Substitutions in a helical minibinder against a Bacteroides DUF1573 protein

A loop phenylalanine stands out in this site on a DUF1573 domain-containing protein from Bacteroides: side chains from all three helices of the 76-residue starting minibinder gather around its ring. All structures and binding effects described here are computed predictions, and none is measured.

Target sequence: MNDMNLNGPLLYSIFLWLFVSVTSCSHRTSQNQENNVFTAQVTFNDSIHDFGTFSSDNPTQKYIFFFMNRSNVPAVILNVTPSCRCISTEYTREVVLPGKSGKVEVTFDGTKSAVGYFDKSVQIRMNSPHTYTLNIKGHME

Starting binder: DEVEELMEEAKEIIKEVFLEMGYTEEEFDEYWEEFMKRYGDEFEKRLKKAYDEEDQVELARILGRMYKALQEIANQ

A model of the two together, with the target as the first chain:
Amino acid sequence: MNDMNLNGPLLYSIFLWLFVSVTSCSHRTSQNQENNVFTAQVTFNDSIHDFGTFSSDNPTQKYIFFFMNRSNVPAVILNVTPSCRCISTEYTREVVLPGKSGKVEVTFDGTKSAVGYFDKSVQIRMNSPHTYTLNIKGHME
Amino acid sequence: DEVEELMEEAKEIIKEVFLEMGYTEEEFDEYWEEFMKRYGDEFEKRLKKAYDEEDQVELARILGRMYKALQEIANQ
Repeated sequence: MNDMNLNGPLLYSIFLWLFVSVTSCSHRTSQNQENNVFTAQVTFNDSIHDFGTFSSDNPTQKYIFFFMNRSNVPAVILNVTPSCRCISTEYTREVVLPGKSGKVEVTFDGTKSAVGYFDKSVQIRMNSPHTYTLNIKGHME
Repeated sequence: DEVEELMEEAKEIIKEVFLEMGYTEEEFDEYWEEFMKRYGDEFEKRLKKAYDEEDQVELARILGRMYKALQEIANQ
């Protein structure tokens, strides 16, 4: 009797509401961005890389940034914009499935930069509400 | 209409990227008009097919292709 009266209508309503609302489209809660079939979310393993000190006799430096698709929507890189002509990029062109990883390889070309300290960025735009920023730094001498 | 809604959602995502890159809304609207004239029917069919089949991977691929087409229009 108490289980039916106390738990039946209340738990059933809350339970049904949670299952219908959460399991239908909003299981991730309203804290996620949207029920948008296009919006993904990724996490970069690191976003800053320091090449340290290196010689202008060996001016080309490369690093690979990895990311994981932390959402249940496939991710795609739409645009990659370096802050300097001294930076080139290669990146995962294919769609990155939920739970899978992609990469952004960054190449610093020291022949296109002055010797000394540098601190440069790369902006990554995806099917996501946020632009991701990667940073490379170092000291070419 | 579900295709119209899909197209609008894709437009808004791409528009935000263009605005962050420094394009004005008026510039983006011009490129979007040209895009729709050139490719609108093709992309609407592909979006509807991918949506009806619940093919999330294809939806993401279509979005990427729409962005590239718009970027090419903007650079012309």

That phenylalanine is target Phe38. Binder helix 1 runs from it toward target Arg125, while helix 3 lies along a nonpolar patch formed by target Pro74, Leu78 and Val95. Each mutant is built on and compared with the parent, meaning the best design so far.

The first mutant combines V57F and L63Y in helix 3, where Val57 touches target Val95 and Leu63 lies against target Phe38 and Asn127. Computed binding goes down sharply. No reliable bound arrangement emerges. The aromatic rings may be too large for these positions, though their effects cannot be separated.

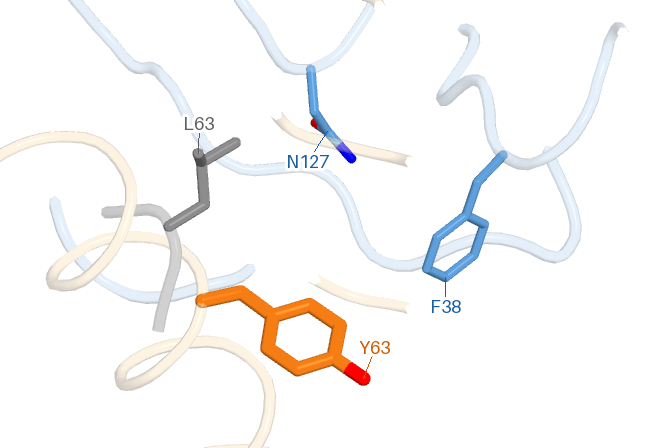
L63Y beside target Phe38 and Asn127, with the old side chain in gray, the new one in orange and target residues in blue. Each close-up shows one of several predicted models, with close polar atoms joined by dashes; a bond that most other predictions lack is treated as absent in the text.

L59A and L63A shorten two binder leucines that touch target Phe38 and also reach target Val37 and Asn127, respectively. The mutant scores far below the parent. Its placement is uncertain, plausibly because the alanines leave too little nonpolar surface around the target ring.

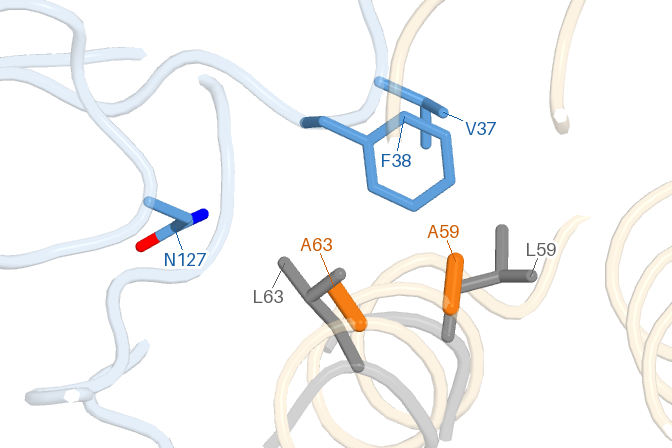
L59A and L63A with target Val37, Phe38 and Asn127.

A10I enlarges a helix 1 alanine that rests against target Phe38. The predicted effect is negative. The complex is too poorly defined to read new contacts, but isoleucine branches close to the backbone and may fit awkwardly at this point in the helix.

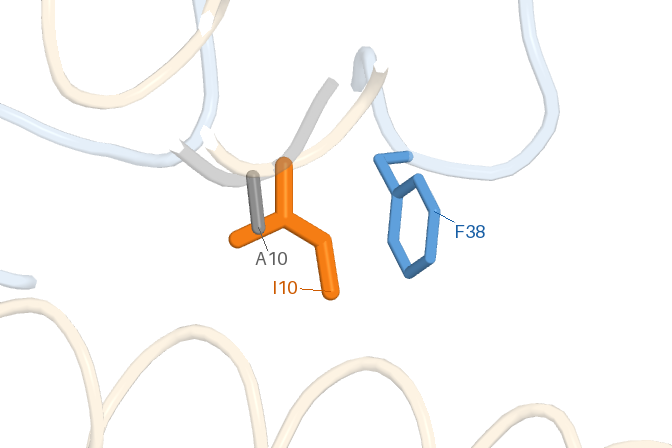
A10I next to target Phe38.

A10M changes the same alanine, together with A60I in helix 3, where Ala60 touches target Pro74 and Val95. Computed binding is about unchanged, and the parent stays. The binder shifts: Met10 keeps the Phe38 contact, Ile60 adds target Phe38 and Val76, and binder Gln56 hydrogen-bonds to the backbone of target Val37. Binder Leu47 and Leu59 lose their packing on that loop, so gains and losses may cancel.

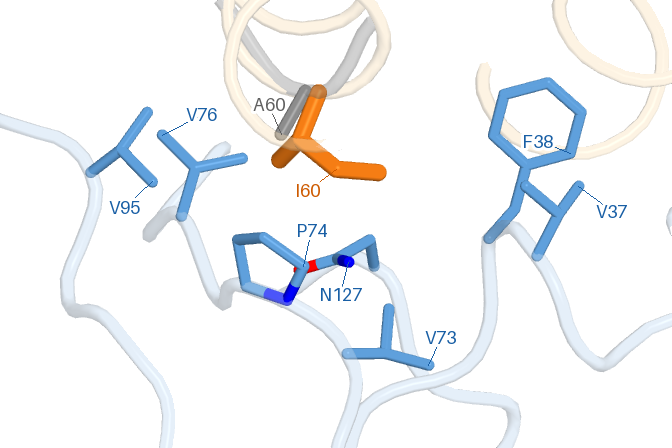
A60I near target Phe38, Pro74, Val76 and Val95, with the old binder laid onto the new pose.

E16K and M21L both sit in helix 1. Glu16 has no lasting target contact, and Met21 leans on target Asn79. This mutant is expected to be a stronger binder and becomes the parent. Leu21 keeps the Asn79 contact, while Lys16 hydrogen-bonds to the backbone of target Pro129. Lysine can donate to a carbonyl oxygen where glutamate cannot, which may explain the gain, although the leucine could also contribute.

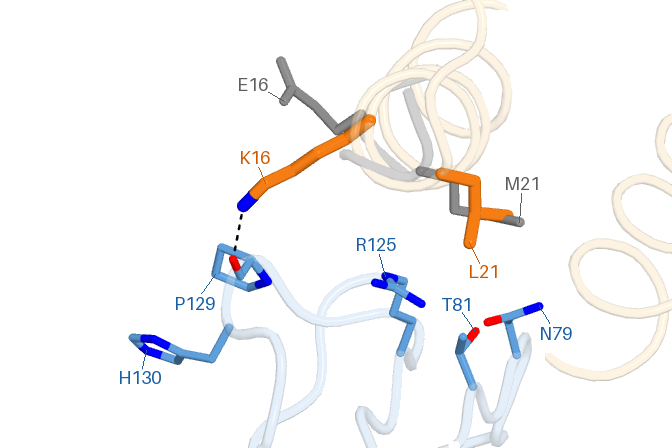
M21L and E16K with target Asn79, Arg125 and Pro129.

E9D shortens a binder glutamate that hydrogen-bonds to target Asn36 and touches Phe38, and L21F replaces the leucine against target Asn79. The predicted effect is strongly negative. The binder finds no convincing placement. Aspartate may fall short of the loop, or the phenyl ring may crowd the strand.

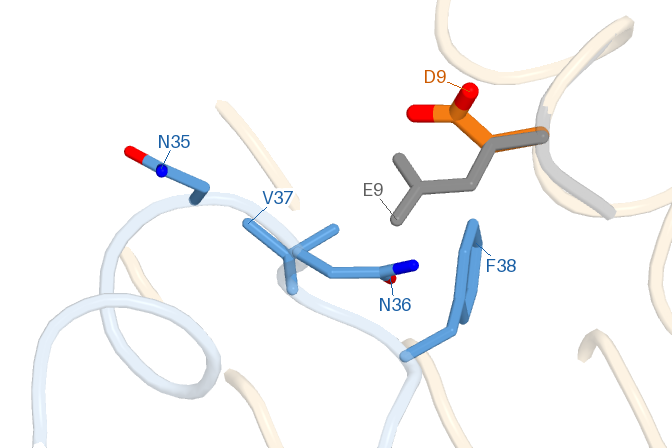
E9D near target Asn36, Val37 and Phe38, with the mutant laid onto the earlier design's pose.

A10I, beside target Phe38, is now paired with V17F, at a valine that touches target Arg125. Computed binding drops steeply. Ile10 still meets Phe38, and Phe17 reaches target Leu78, Arg125 and Met126. However, binder Leu21 moves from Asn79 to Arg125, Leu47 loses Phe38 and Leu59 loses Val37. The added bulk seems to make new contacts at the expense of the existing fit.

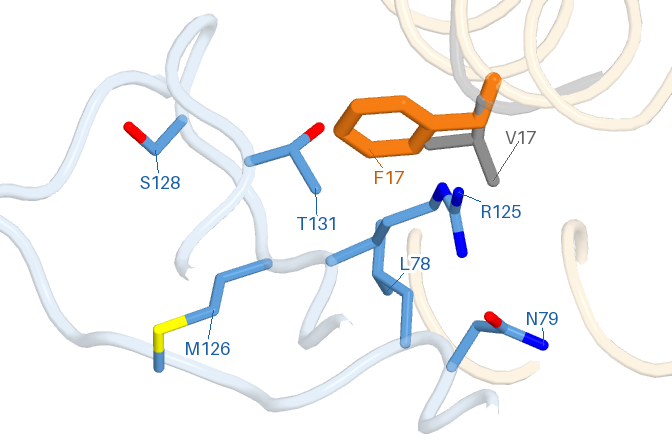
V17F among target Leu78, Asn79, Arg125 and Met126.

E9Q swaps acid for amide at the binder position that contacts target Asn36 and Phe38. It scores above the parent and is carried forward. Gln9 lies against both residues, makes a backbone hydrogen bond with Asn36 and also bonds to the backbone of target Val37. Binder Ile13 gains Asn36, while Leu59 lets go of Val37. Glutamine keeps glutamate's reach and adds a hydrogen-bond donor, which probably suits the loop's exposed backbone.

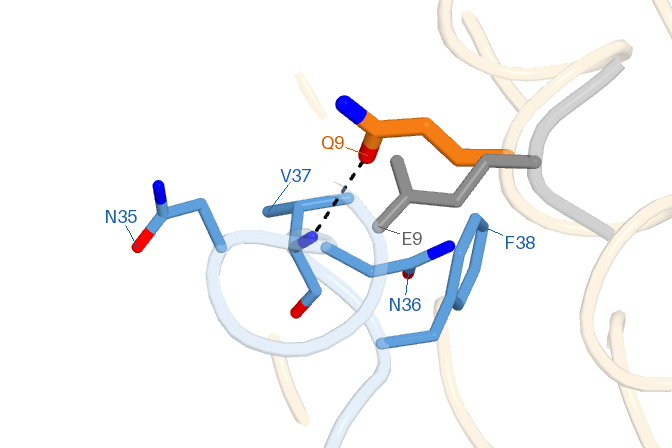
E9Q alongside target Asn35, Asn36, Val37 and Phe38.

L59W puts tryptophan in place of a helix 3 leucine touching target Phe38. The mutant is expected to be a much weaker binder. Trp59 reaches both Val37 and Phe38, while binder Lys16 loses its packing against target Pro129. These contacts do not readily explain so large a drop.

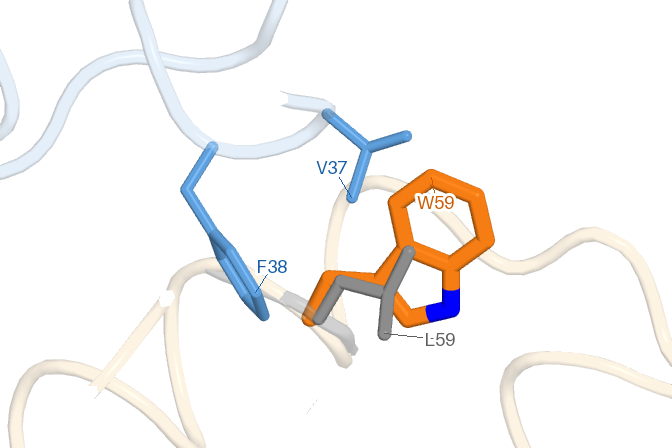
L59W with target Val37 and Phe38.

E20D shortens the binder glutamate that forms a salt bridge with target Arg125 and a hydrogen bond with Thr131, while A60L enlarges the alanine facing target Pro74 and Val95. The pair scores well below the parent. Asp20 keeps both polar links and Leu60 adds target Phe38, Val76 and Asn127, but Asn36 loses its backbone hydrogen bond with binder Gln9 and its contact with Ile13. The leucine may disturb the loop, though a cost from aspartate cannot be excluded.

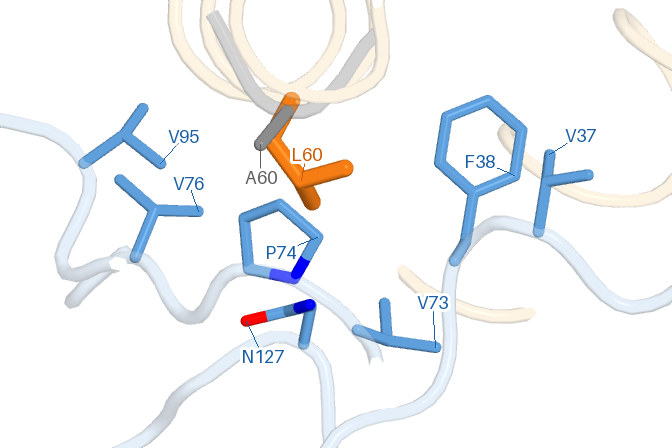
A60L among target Phe38, Pro74, Val76, Val95 and Asn127.

K16I and E20Y replace the binder lysine bonded to target Pro129 and the glutamate linked to target Arg125 and Thr131. Computed binding goes down a long way. No dependable complex results, perhaps because isoleucine's side chain cannot donate a hydrogen bond and tyrosine lacks the charge for a salt bridge.

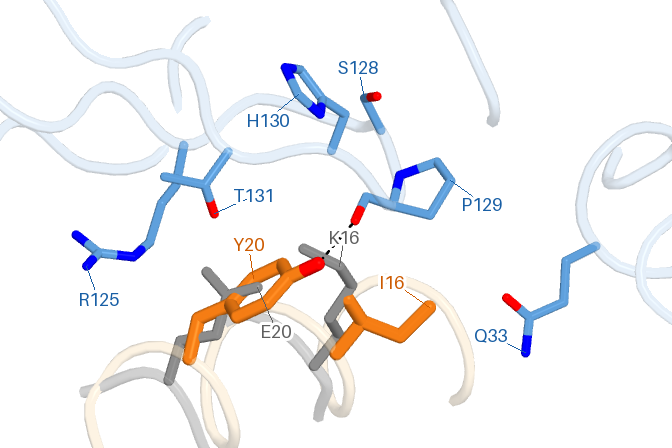
E20Y and K16I with target Arg125, Pro129 and Thr131.

Q56W and A60Y bring aromatics into helix 3, where Gln56 touches target Pro74 and Ala60 touches Pro74 and Val95. The predicted effect is large and negative. The binding geometry is unresolved, and the rings plausibly keep the helix from lying close to this patch.

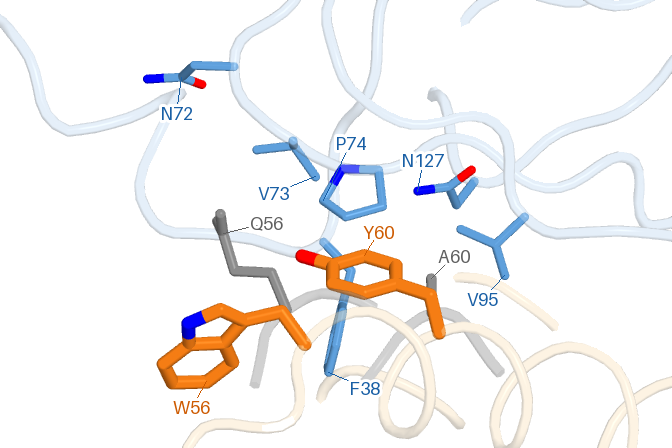
A60Y and Q56W near target Phe38, Pro74 and Val95.

E20S removes the charged partner of target Arg125, and A60W replaces the alanine over target Pro74 and Val95. Far weaker binding is expected. The mutant has no well-defined position on the target. A lost salt bridge, crowding by tryptophan or both could be responsible.

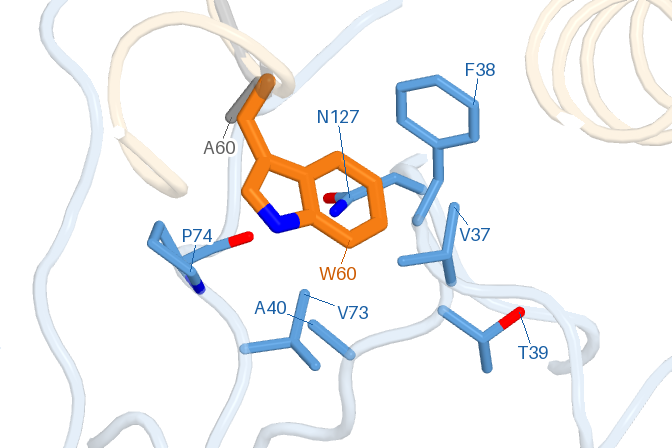
A60W near target Phe38, Pro74 and Asn127, with the mutant laid onto the earlier design's pose.

A60T changes that alanine again, along with G64A one helical turn away, where glycine only grazes target Leu78. Computed binding goes up markedly, and this mutant becomes the parent. Thr60 retains Pro74 and Val95, and both new side chains meet target Val76. These small additions probably fill spare room without displacing other contacts, and alanine also favors a helix more than glycine does. Neither substitution can be credited alone.

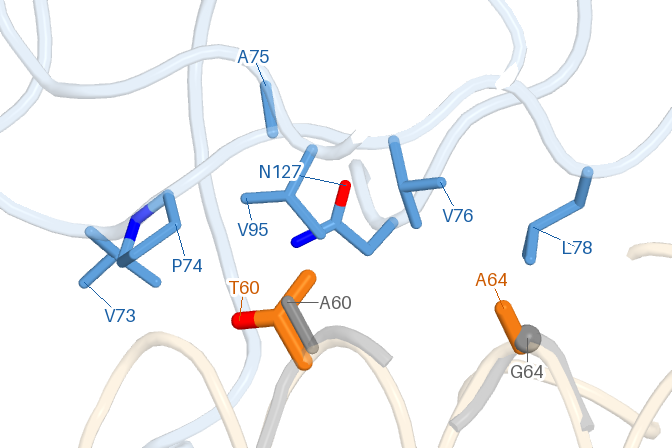
A60T and G64A with target Pro74, Val76, Leu78 and Val95.

Q9L and Y67F take polar groups from binder Gln9, which bonds to the loop at target Asn36 and Val37, and Tyr67, which rests on target Leu78 and Asn79. The result scores far below the parent. Its contacts cannot be assigned with confidence. Loss of the glutamine amide is a likely cause, but the tyrosine hydroxyl may matter too.

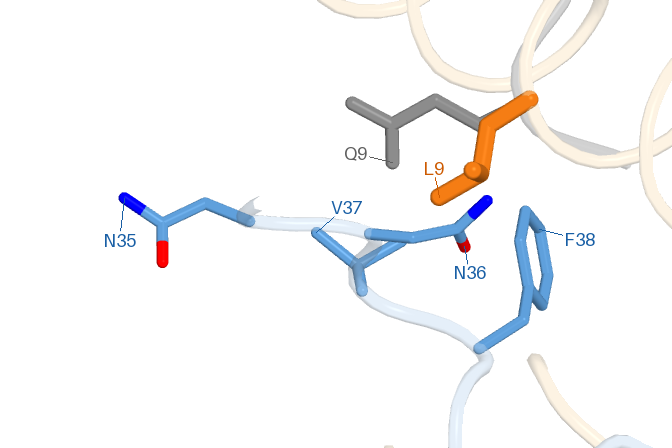
Q9L near target Asn36, Val37 and Phe38, with the mutant laid onto the earlier design's pose.

I13V trims a helix 1 isoleucine touching target Asn36, Phe38 and Asn127. The predicted effect is roughly neutral, so the parent keeps isoleucine. Val13 holds only Asn127, suggesting that the other contacts from this position add little.

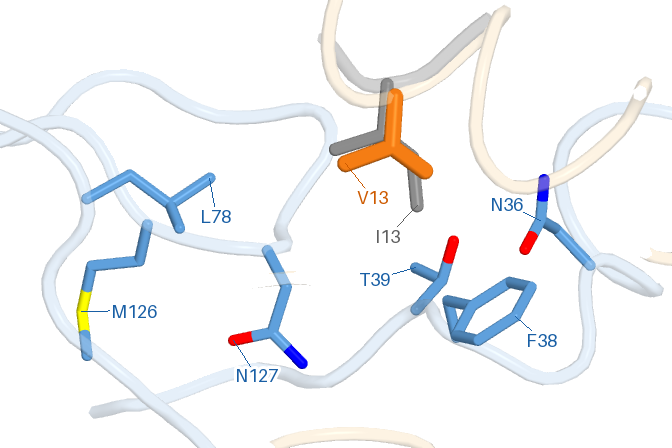
I13V with target Asn36, Phe38 and Asn127.

Q9F places a ring where binder glutamine engages target Asn36, Val37 and Phe38. Computed binding falls heavily. The binder moves, Phe9 finds no stable partner, Ala10 leaves Phe38, and binder Glu12 and Ile13 both lose Asn36. As with the other substitutions at position 9, this suggests a need for a polar side chain of sufficient length.

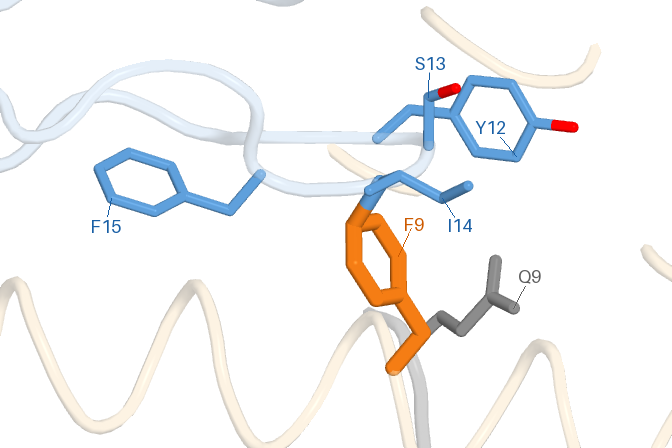
Q9F with target Tyr12, Ser13, Ile14 and Phe15, with the old binder laid onto the new pose.

L6N alters a helix 1 leucine that only brushes target Val37 and Phe38. This mutant is expected to be a far weaker binder. Asn6 makes no persistent target contact, the binder repositions, and its Gln9, Glu12 and Ile13 lose interactions with target Asn36. The leucine's light contact hardly explains this, so it may instead support the helix that faces the loop.

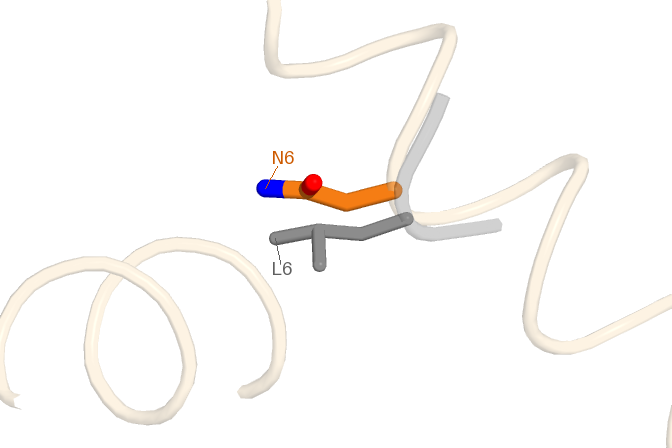
L6N with the old binder laid onto the new pose and no target residue close enough to be drawn.

The best design overall carries E9Q, E16K, M21L, A60T and G64A. Its computed binding is far above that of the starting binder, and its interface is predicted with confidence.

Final binder: DEVEELMEQAKEIIKKVFLELGYTEEEFDEYWEEFMKRYGDEFEKRLKKAYDEEDQVELTRILARMYKALQEIANQ

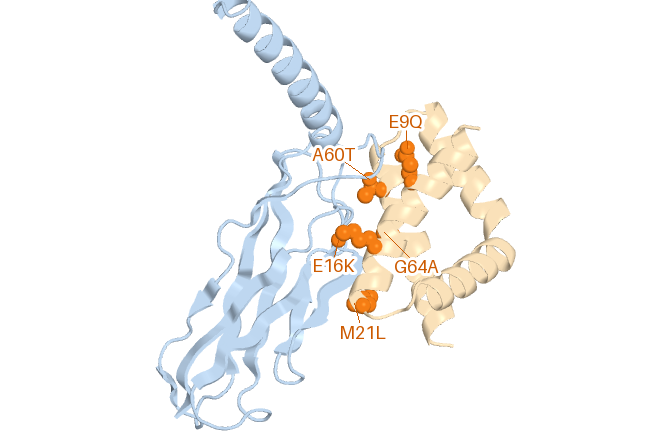
The whole final complex, with the target in pale blue, the binder in pale orange and side chains that differ from the start as orange spheres.

The predictions favor a binder that surrounds target Phe38 with aliphatic side chains, here Ala10, Ile13, Leu47, Leu59 and Leu63, with valine tolerated at 13. Along helix 1 they favor polar partners: glutamine at 9 and glutamate at 12 for the Asn36 loop, lysine at 16 for the Pro129 backbone, and glutamate at 20 for Arg125 and Thr131. Binder Val17, Leu21 and Tyr67 cover the strands around target Leu78, Asn79 and Arg125. Over target Pro74, Val76 and Val95, the favored combination is a compact one, threonine at 60 with alanine at 64.

The predictions argue against a nonpolar residue at binder position 9, asparagine at 6, isoleucine at 10 and tryptophan at 59. On the less direct evidence of paired substitutions, they also disfavor cutting back the leucines around Phe38, removing the charges at 16 and 20, and adding aromatic rings elsewhere in the interface. Modest additions that preserve the existing fit fare better in computed binding than bulky ones that touch more of the target.